# Mutating a minibinder against a PAS domain protein

The binder covers a surface where short helices and loops meet the strands of a PAS domain-containing protein from Algihabitans albus. Hydrophobic side chains fill the middle of this patch, and charged ones line its rim. Nothing here comes from an assay: all structures and effects on binding are model predictions.

Target sequence: MSGIEEQPLREFYAYWSRCRGTRAIPRRKDIDPVDIPHLLPSLMLLDVHPGQQEGDYRFWFRLVGTAICDIAGMDLTGHWLNELFYPGPYVSYLVGLNREVVTLGRPTYSRTVLMLGGGIHRRTTSRVICPLGEDPGRVTMIVACQVFDSRPTWTPMVEEEDYDFEETRHCLLA

Starting binder, 75 residues: SPREEIEALLRRVPPDENIIAMFLAPFLDDARILRRALAIVARYDLDDPAERQEAVKELIRLRWSAEPSEEALRR

A model of the two together, with the target as the first chain:
């Protein structure tokens, strides 16, 4: 197994792996969302755009599932990840996670603890981030699945001021 | 109205509330997608559960494949 701890993320990764068949990565059209309807609330689809310099990228939210938007406190669809309302270090971290997938052409699993409510509330989120494209050197989109701990009501992220975070797991997947 | 027809379809198929919300957002923002969604719905007998399921599958695929509008890209 891949060391992915959350069952929905294991299922998502297994599905992505089946869709690529003999290719190194699947194309957008090789993913059929009706095969994983129960995961759609936790799913994101991002367009990969070049940044200002080689190796820099911008990520545009083409589709963001409602479970993710509920935690965010706003509909992320149509926004740029690089320009989200989150604290700057956290935005840089998220951009870096997606850049890694684009650069390597391989999926990743990561887990992050957010220190919210002035540091009083620790919240855990995990995601599997997978590349889409013609080949691993030409990743054009990202499909990701993100889950959150089951603690009682999250305060929407838009309502949180500056906060720290800690990455507790980071795995490059096959 | 076209929006009301699509919403009524989604309520008759046993999808969870999250799928419905996720599915409706791009139709509200893009008249071209809304017209394609109506064309899909018009091909099916919505009183037949199997045909309703097929219509919903096509609508999910339409949203998945939709290109961003010029306005969305400017944001």
């Amino acid at each position: 197994m891949s060391g992915i701890e959350e069952q929905p993320l294991r299922e998502f990764y297994a599905y992505w792996s089946r869709c690529r068949g003999t290719r190194a990565i699947p194309r957008r059209k090789d993913i059929d969302p009706v095969d994983i309807p129960h995961l759609l609330p936790s799913l994101m689809l991002l367009d990969v755009h070049p940044g200002q310099q080689e190796g820099d990228y911008r990520f545009w939210f083409r589709l963001v599932g409602t479970a993710i938007c509920d935690i965010a406190g706003m509909d992320l669809t149509g926004h740029w990840l690089n320009e989200l309302f989150y604290p700057g270090p956290y935005v840089s971290y998220l951009v870096g996670l997606n850049r890694e997938v684009v650069t390597l052409g391989r999926p990743t699993y990561s887990r992050t603890v957010l220190m919210l409510g002035g540091g009083i509330h620790r919240r855990t989120t995990s995601r599997v981030i997978c590349p889409l494209g013609e080949d691993p050197g030409r990743v054009t989109m990202i499909v990701a699945c993100q889950v959150f701990d089951s603690r009682p009501t999250w305060t929407p992220m838009v309502e949180e001021e500056d906060y720290d975070f800690e990455e507790t797991r980071h795995c490059l997947l096959a | 109205s076209p929006r009301e027809e699509i919403e009524a379809l989604l309520r008759r198929v046993p999808p969870d509330e999250n799928i419905i919300a996720m599915f409706l957002a791009p139709f509200l923002d893009d008249a071209r997608i809304l017209r394609r969604a109506l064309a899909i719905v018009a091909r099916y007998d919505l009183d037949d559960p199997a045909e309703r399921q097929e219509a919903v599958k096509e609508l999910i695929r339409l949203r998945w494949s939709a290109e961003p509008s010029e306005e969305a890209l400017r944001r």

Helix 2 of the binder lies against the target's L40, P41 and T66. Helix 4 covers target residues D32 to V34 and reaches L43, L45 and L63, while the following loop meets the target's R28, W60 and R62. Every mutation is in the binder, and each mutant is built on and compared with the reference, the best design so far.

## 1. N18R + I19T + F27I + L73R

The binder bearing N18R + I19T + F27I + L73R is predicted to engage the target more tightly than the starting design does. T19 packs against the target's P41, where I19 had no stable contact. However, R18 gives up the asparagine's contacts with target P41 and T66, and R73 loses the leucine's packing on target W60. Position 27 stays clear of the interface. These contacts do not readily explain the gain, but all four mutations enter the reference.

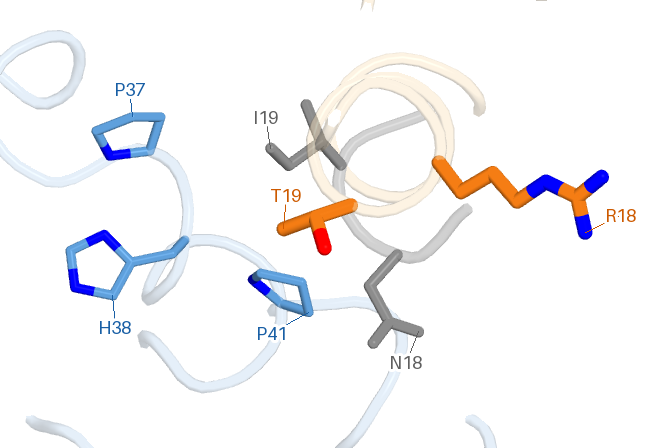
I19T and N18R near target P37, H38 and P41, with the old binder overlaid on the new pose, old side chains in gray, new ones in orange and target residues in blue. These views use one predicted model apiece and draw its polar contacts as dashes; the discussion ignores those that don't recur across predictions.

## 2. F23T

F23T in the binder is expected to lower affinity for the target. The phenylalanine in helix 2 rests on the target's L40 and L63, whereas threonine only grazes L40, P41 and T66. A short, polar side chain probably leaves this hydrophobic patch underfilled.

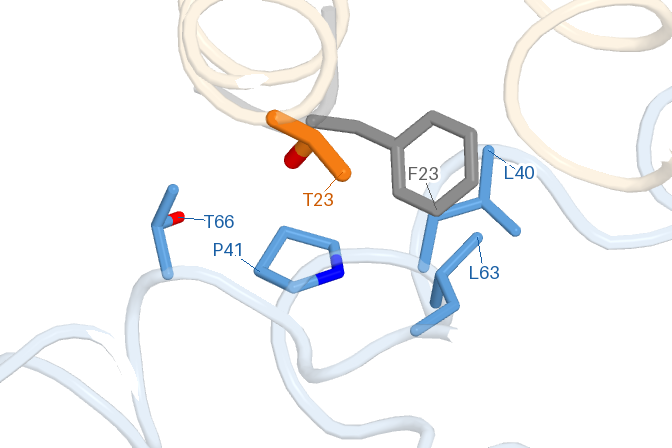
F23T beside target L40, P41, L63 and T66.

## 3. P26L

P26L probably makes a looser binder than the reference. The proline packs against the target's T66, but leucine finds no lasting partner. The pose shifts, and binder I20 loses target P37. Proline's compact ring may help seat helix 2.

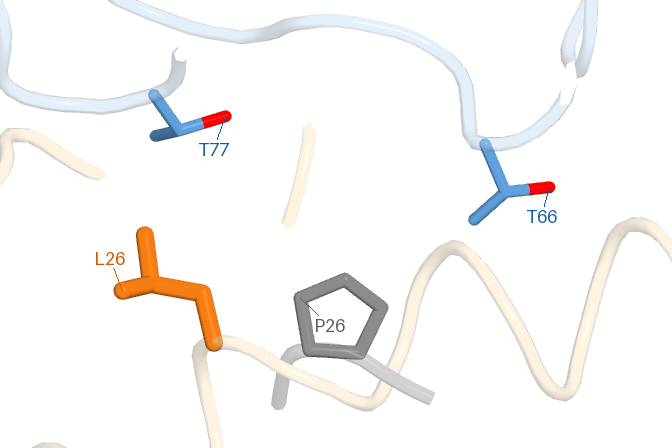
P26L beside target T66 and T77.

## 4. I60A

As for I60A, the binder ends up binding worse in the model. The isoleucine in helix 4 contacts the target's P33, V34 and L40, while alanine just brushes the first two. A lone methyl group seems too small to cover this nonpolar surface.

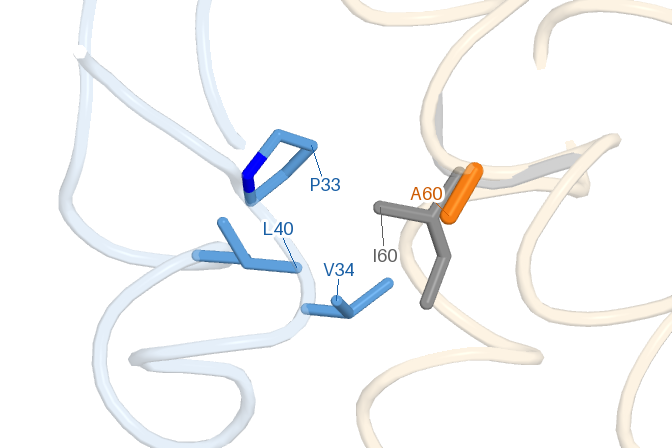
I60A beside target P33, V34 and L40.

## 5. E17P + T19I + A21G + D47A

Taken together, E17P + T19I + A21G + D47A appear binding-neutral in the prediction. Binder positions 17, 21 and 47 have no stable target contact before or after, and restoring isoleucine at 19 loosens the packing on target P41. Small gains and losses elsewhere may cancel. The reference stays as it is.

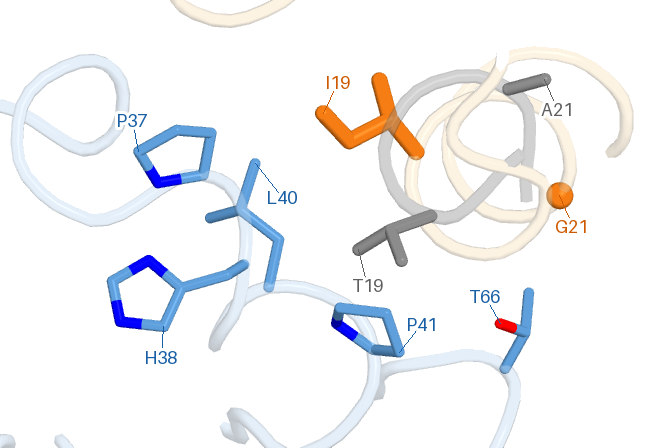
T19I and A21G near target P37, H38, L40, P41 and T66.

## 6. M22L + F23I + I60W + E67Q

M22L + F23I + I60W + E67Q greatly weakens predicted binding. No reliable pose emerges, so only the old contacts can guide us. Binder M22 hardly touched the target, but F23 and I60 both packed on target L40, and E67 formed salt bridges with target R28 and R62. Reshaping the hydrophobic contacts while removing that charge may be too much at once.

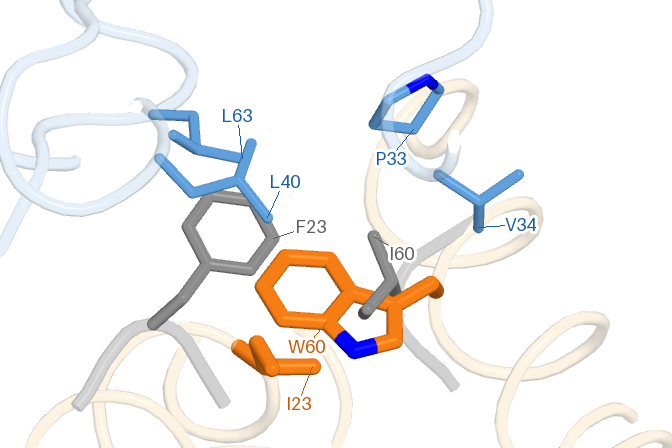
I60W and F23I near target P33, V34, L40 and L63.

## 7. P26L + K57L + R61Y + W64R

The binder bearing P26L + K57L + R61Y + W64R is predicted to hold the target far less tightly than the reference does. Its placement is uncertain. Besides repeating the unfavorable P26L, it alters K57 and R61, which flank target V34, and removes the charge that pairs R61 with target D32. W64R puts a charge where tryptophan packed among the target's I31, P33, L43 and L45, a plausible cost that this mutant cannot isolate.

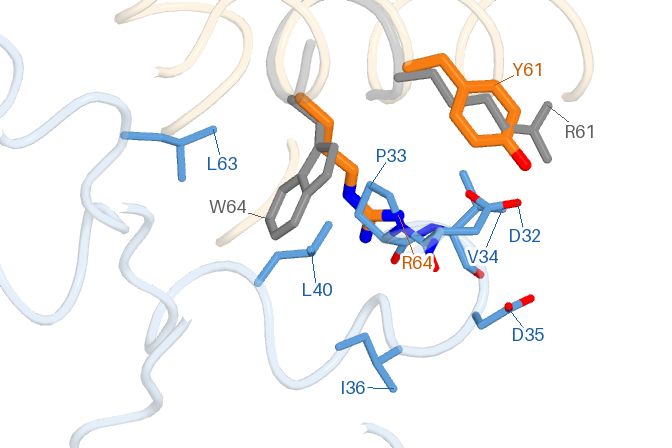
W64R and R61Y near target D32, P33, V34, L40 and L63, with the mutant overlaid on the earlier design's pose.

## 8. W64V + P68Y

W64V + P68Y in the binder is expected to lower affinity sharply. The model settles on no dependable pose. Valine is nonpolar but probably cannot fill the tryptophan's site, and tyrosine replaces a loop proline that rested on target W60. Either change could be responsible.

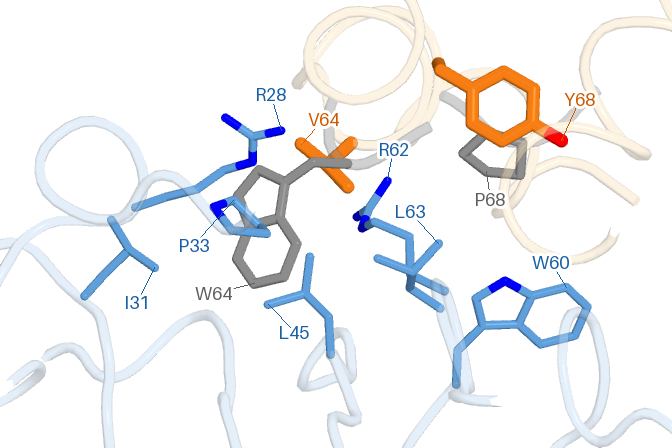
W64V and P68Y near target R28, I31, P33, L45, W60 and R62.

## 9. I20V

I20V probably makes a tighter binder than the reference. Valine keeps the isoleucine's contact with target P37, and the gains appear elsewhere. Binder T19 hydrogen-bonds to the backbone of target P37, M22 packs against target P41, and R63 hydrogen-bonds to the backbone of target V64. Trimming one carbon may let helix 2 settle more snugly. I20V joins the reference.

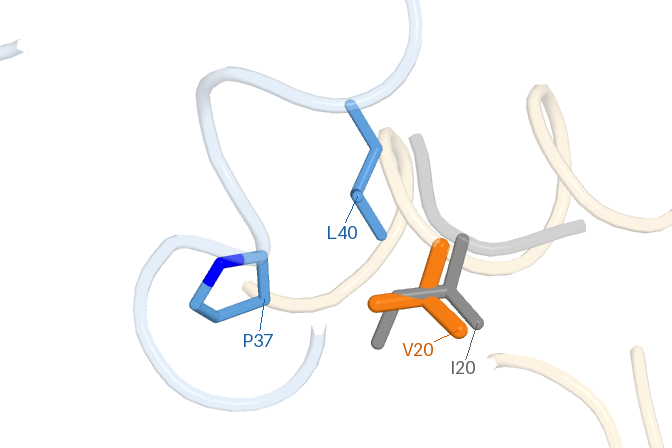
I20V beside target P37 and L40.

## 10. M22E + F23Y + R63I + S69V

As for M22E + F23Y + R63I + S69V, the binder ends up with much worse predicted binding. Methionine packed on the target's P41, T66 and A67, whereas glutamate scarcely reaches P41 and T66. Y23 retains the contacts with target L40 and L63, and V69 loses only a glancing one with target W60. I63 still touches target L63 but lacks the arginine's hydrogen bond. Positions 22 and 63 are thus the likelier causes.

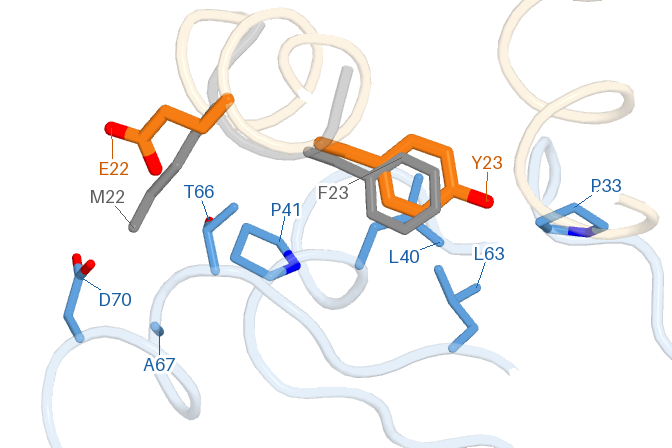
F23Y and M22E near target L40, P41, L63, T66 and A67.

## 11. T19E + F23M + I60V + E67M

Taken together, T19E + F23M + I60V + E67M appear to disfavor binding strongly in the model. No trustworthy pose remains. Binder T19 had bonded to the backbone of target P37, F23 and I60 had shared target L40, and E67 had lain against target R62. With every part of the interface altered, the loss cannot be assigned to one mutation.

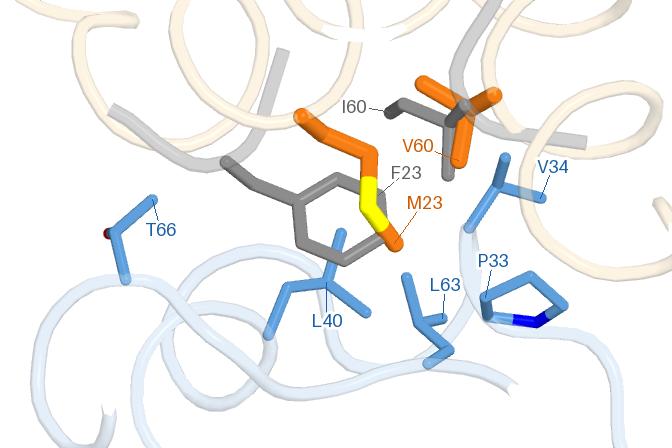
I60V and F23M near target P33, V34, L40, L63 and T66.

## 12. K57N

K57N weakens predicted binding. Asparagine still touches target V34, as lysine did, but binder T19 loses its hold on target P37 and H38, and M22 leaves target P41. Lysine's longer chain may help position the binder, though the local contact does not explain these distant losses.

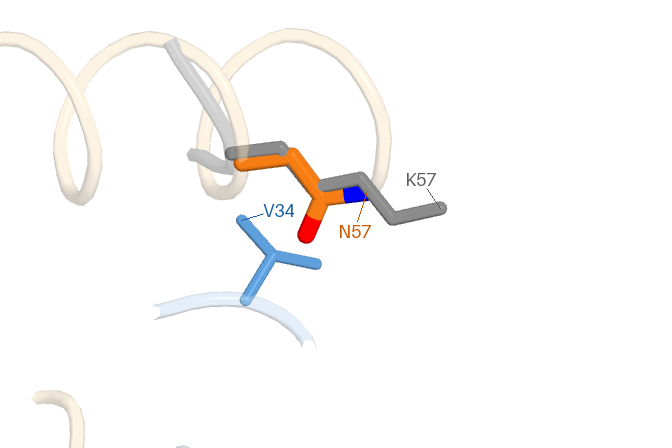
K57N beside target V34.

## 13. P14M + T19I + R32D + D47A

The binder bearing P14M + T19I + R32D + D47A is expected to engage the target less tightly than the reference does. Binder positions 14, 32 and 47 stay off the interface. I19 keeps target P41 but loses H38 and the hydrogen bond to P37, while binder F23 slips off target L40. T19I was tolerated in mutant 5, before that bond existed, so its effect may depend on the surrounding design.

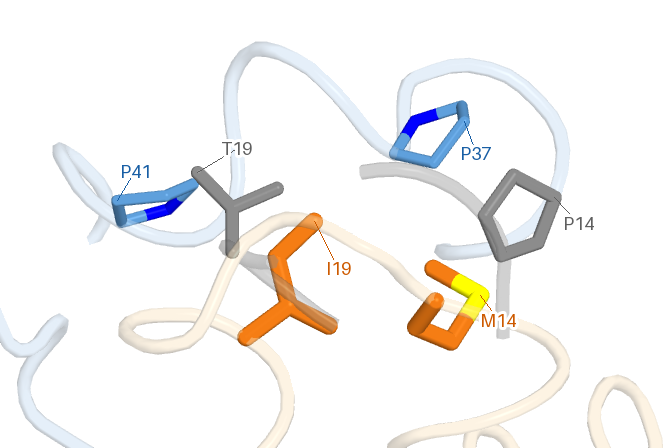
T19I and P14M, with target P37 and P41 drawn and the old binder overlaid on the new pose.

## 14. R75I

R75I in the binder is expected to leave affinity about intact. The terminal arginine forms a salt bridge with target E83, whereas isoleucine only skims W80 and E83. An exposed ion pair at a chain end often contributes little, which would fit here. The reference keeps R75.

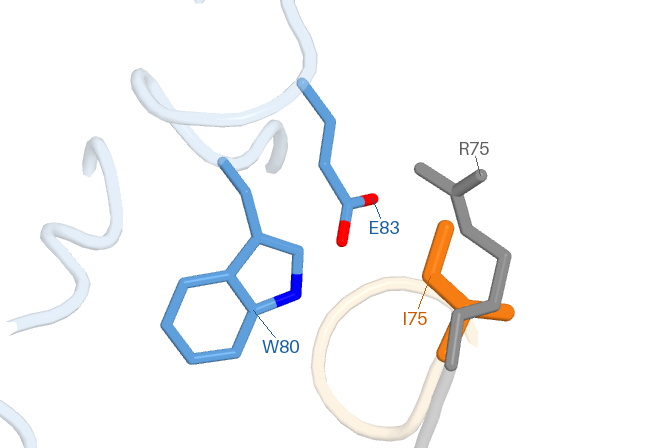
R75I beside target W80 and E83.

## 15. R63I

R63I probably makes a far looser binder than the reference. Both side chains pack on target L63, but only arginine can donate a side-chain hydrogen bond to the backbone of target V64. The pose shifts, and binder T19 loses target P37, H38 and P41. Arginine's reach and polar tip seem to keep the helices in place, and this mutation could alone account for the drop in mutant 10.

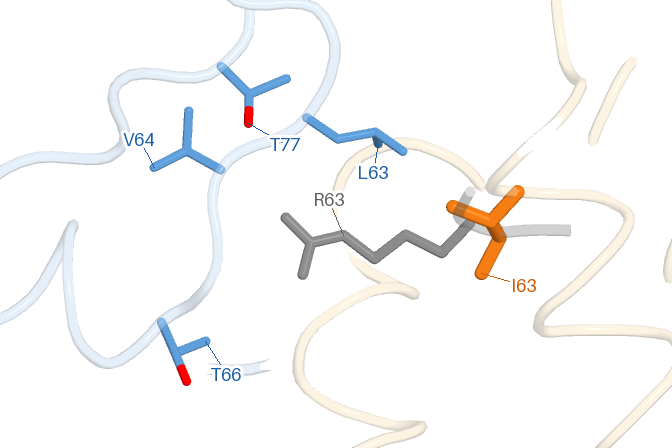
R63I beside target L63, V64, T66 and T77.

## 16. P68R

As for P68R, the binder ends up binding much worse in the prediction. Proline nestles against the target's W60, R62 and G78, and arginine trades that packing for a salt bridge with target D75. The ion pair apparently cannot replace a close-fitting ring that also stiffens the loop.

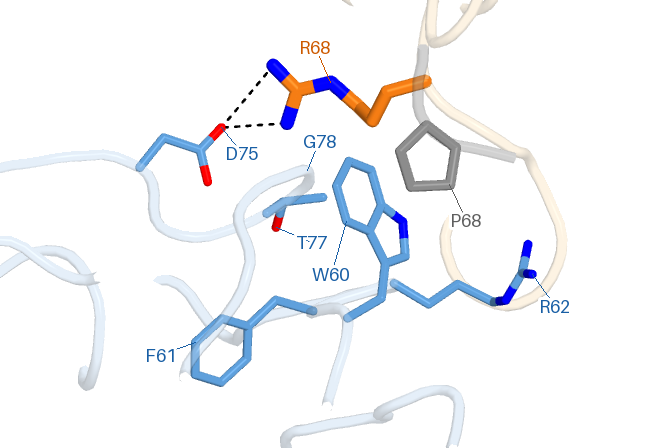
P68R beside target W60, R62, D75 and G78.

## 17. F23M + I60Y

Taken as a pair, F23M + I60Y appear strongly unfavorable to modelled binding. The binder has no convincing pose. Methionine removes the aromatic ring from target L40 and L63, while tyrosine may crowd the space that isoleucine occupied beside target P33, V34 and L40. Their separate effects are unknown.

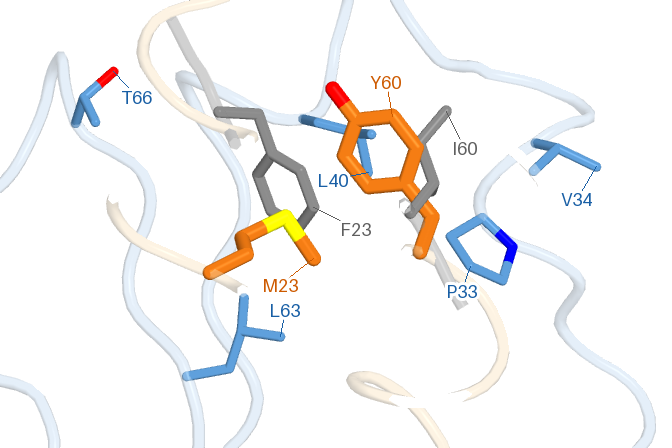
I60Y and F23M near target P33, V34, L40, L63 and T66.

## 18. V13L + F23W

V13L + F23W improves predicted binding. Position 13 makes no stable contact with either side chain. Tryptophan retains target L40 and L63, extends to V64 and hydrogen-bonds to its backbone, which phenylalanine's ring cannot do. Helix 2 rearranges its contacts: R18 gains a salt bridge with target D70, and T19 leaves target P37 and H38 while gaining L40. F23W is the likelier cause, although it is not tested alone. Both mutations are kept.

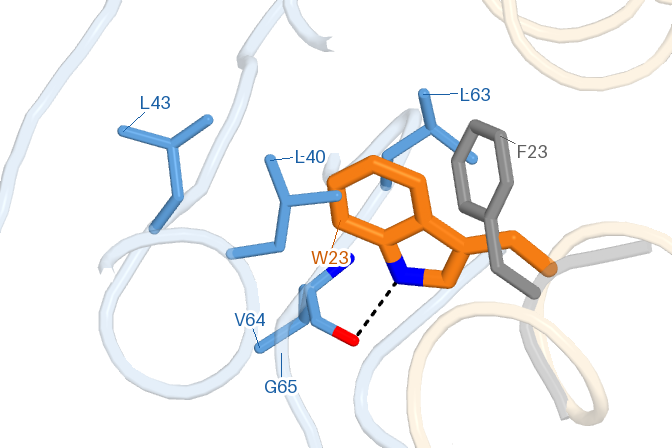
F23W beside target L40, L43, L63, V64 and G65, with the old binder overlaid on the new pose.

## The final design and what the target wants

Mutant 18 is the best design, carrying V13L + N18R + I19T + I20V + F23W + F27I + L73R. Its modelled interface is confident, and it is predicted to bind far better than the starting binder.

Final binder: SPREEIEALLRRLPPDERTVAMWLAPILDDARILRRALAIVARYDLDDPAERQEAVKELIRLRWSAEPSEEARRR

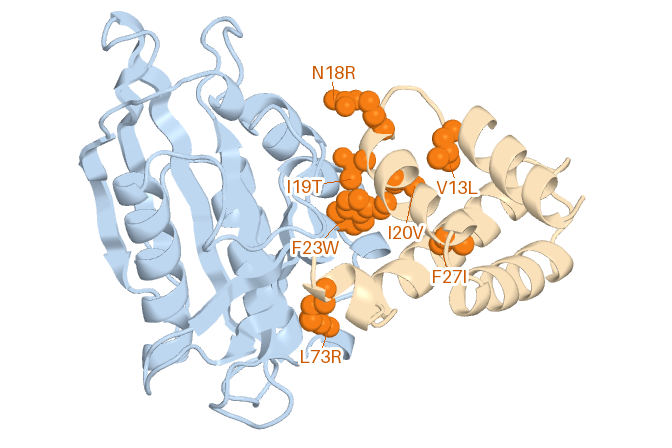
The final complex, with the target in pale blue, the binder in pale orange and side chains that differ from the start as orange spheres.

The predictions favor a closely fitted hydrophobic center. Binder position 23 suits a large aromatic over target L40 and L63, with tryptophan also bonding to the V64 backbone. Position 60 suits isoleucine against target P33 and V34. W64 fills the site around target I31, L43 and L45, although its replacements are tested only in combination. Nearby, the model prefers valine to isoleucine at binder position 20, proline at 26 and 68, lysine at 57 and arginine at 63, even though R63's hydrogen bond is absent from the final pose.

Polar contacts complete the rim. Binder T19 hydrogen-bonds to target T66, while binder R18, R61 and R73 pair with target D70, D32 and D47, respectively, and binder E67 with target R28 and R62. Their individual contributions are untested, and the terminal salt bridge from binder R75 seems dispensable.

The predictions argue against small side chains at binder positions 23 and 60, against changing both together, against isoleucine at 63, and against trading the close packing of P68 for an ion pair.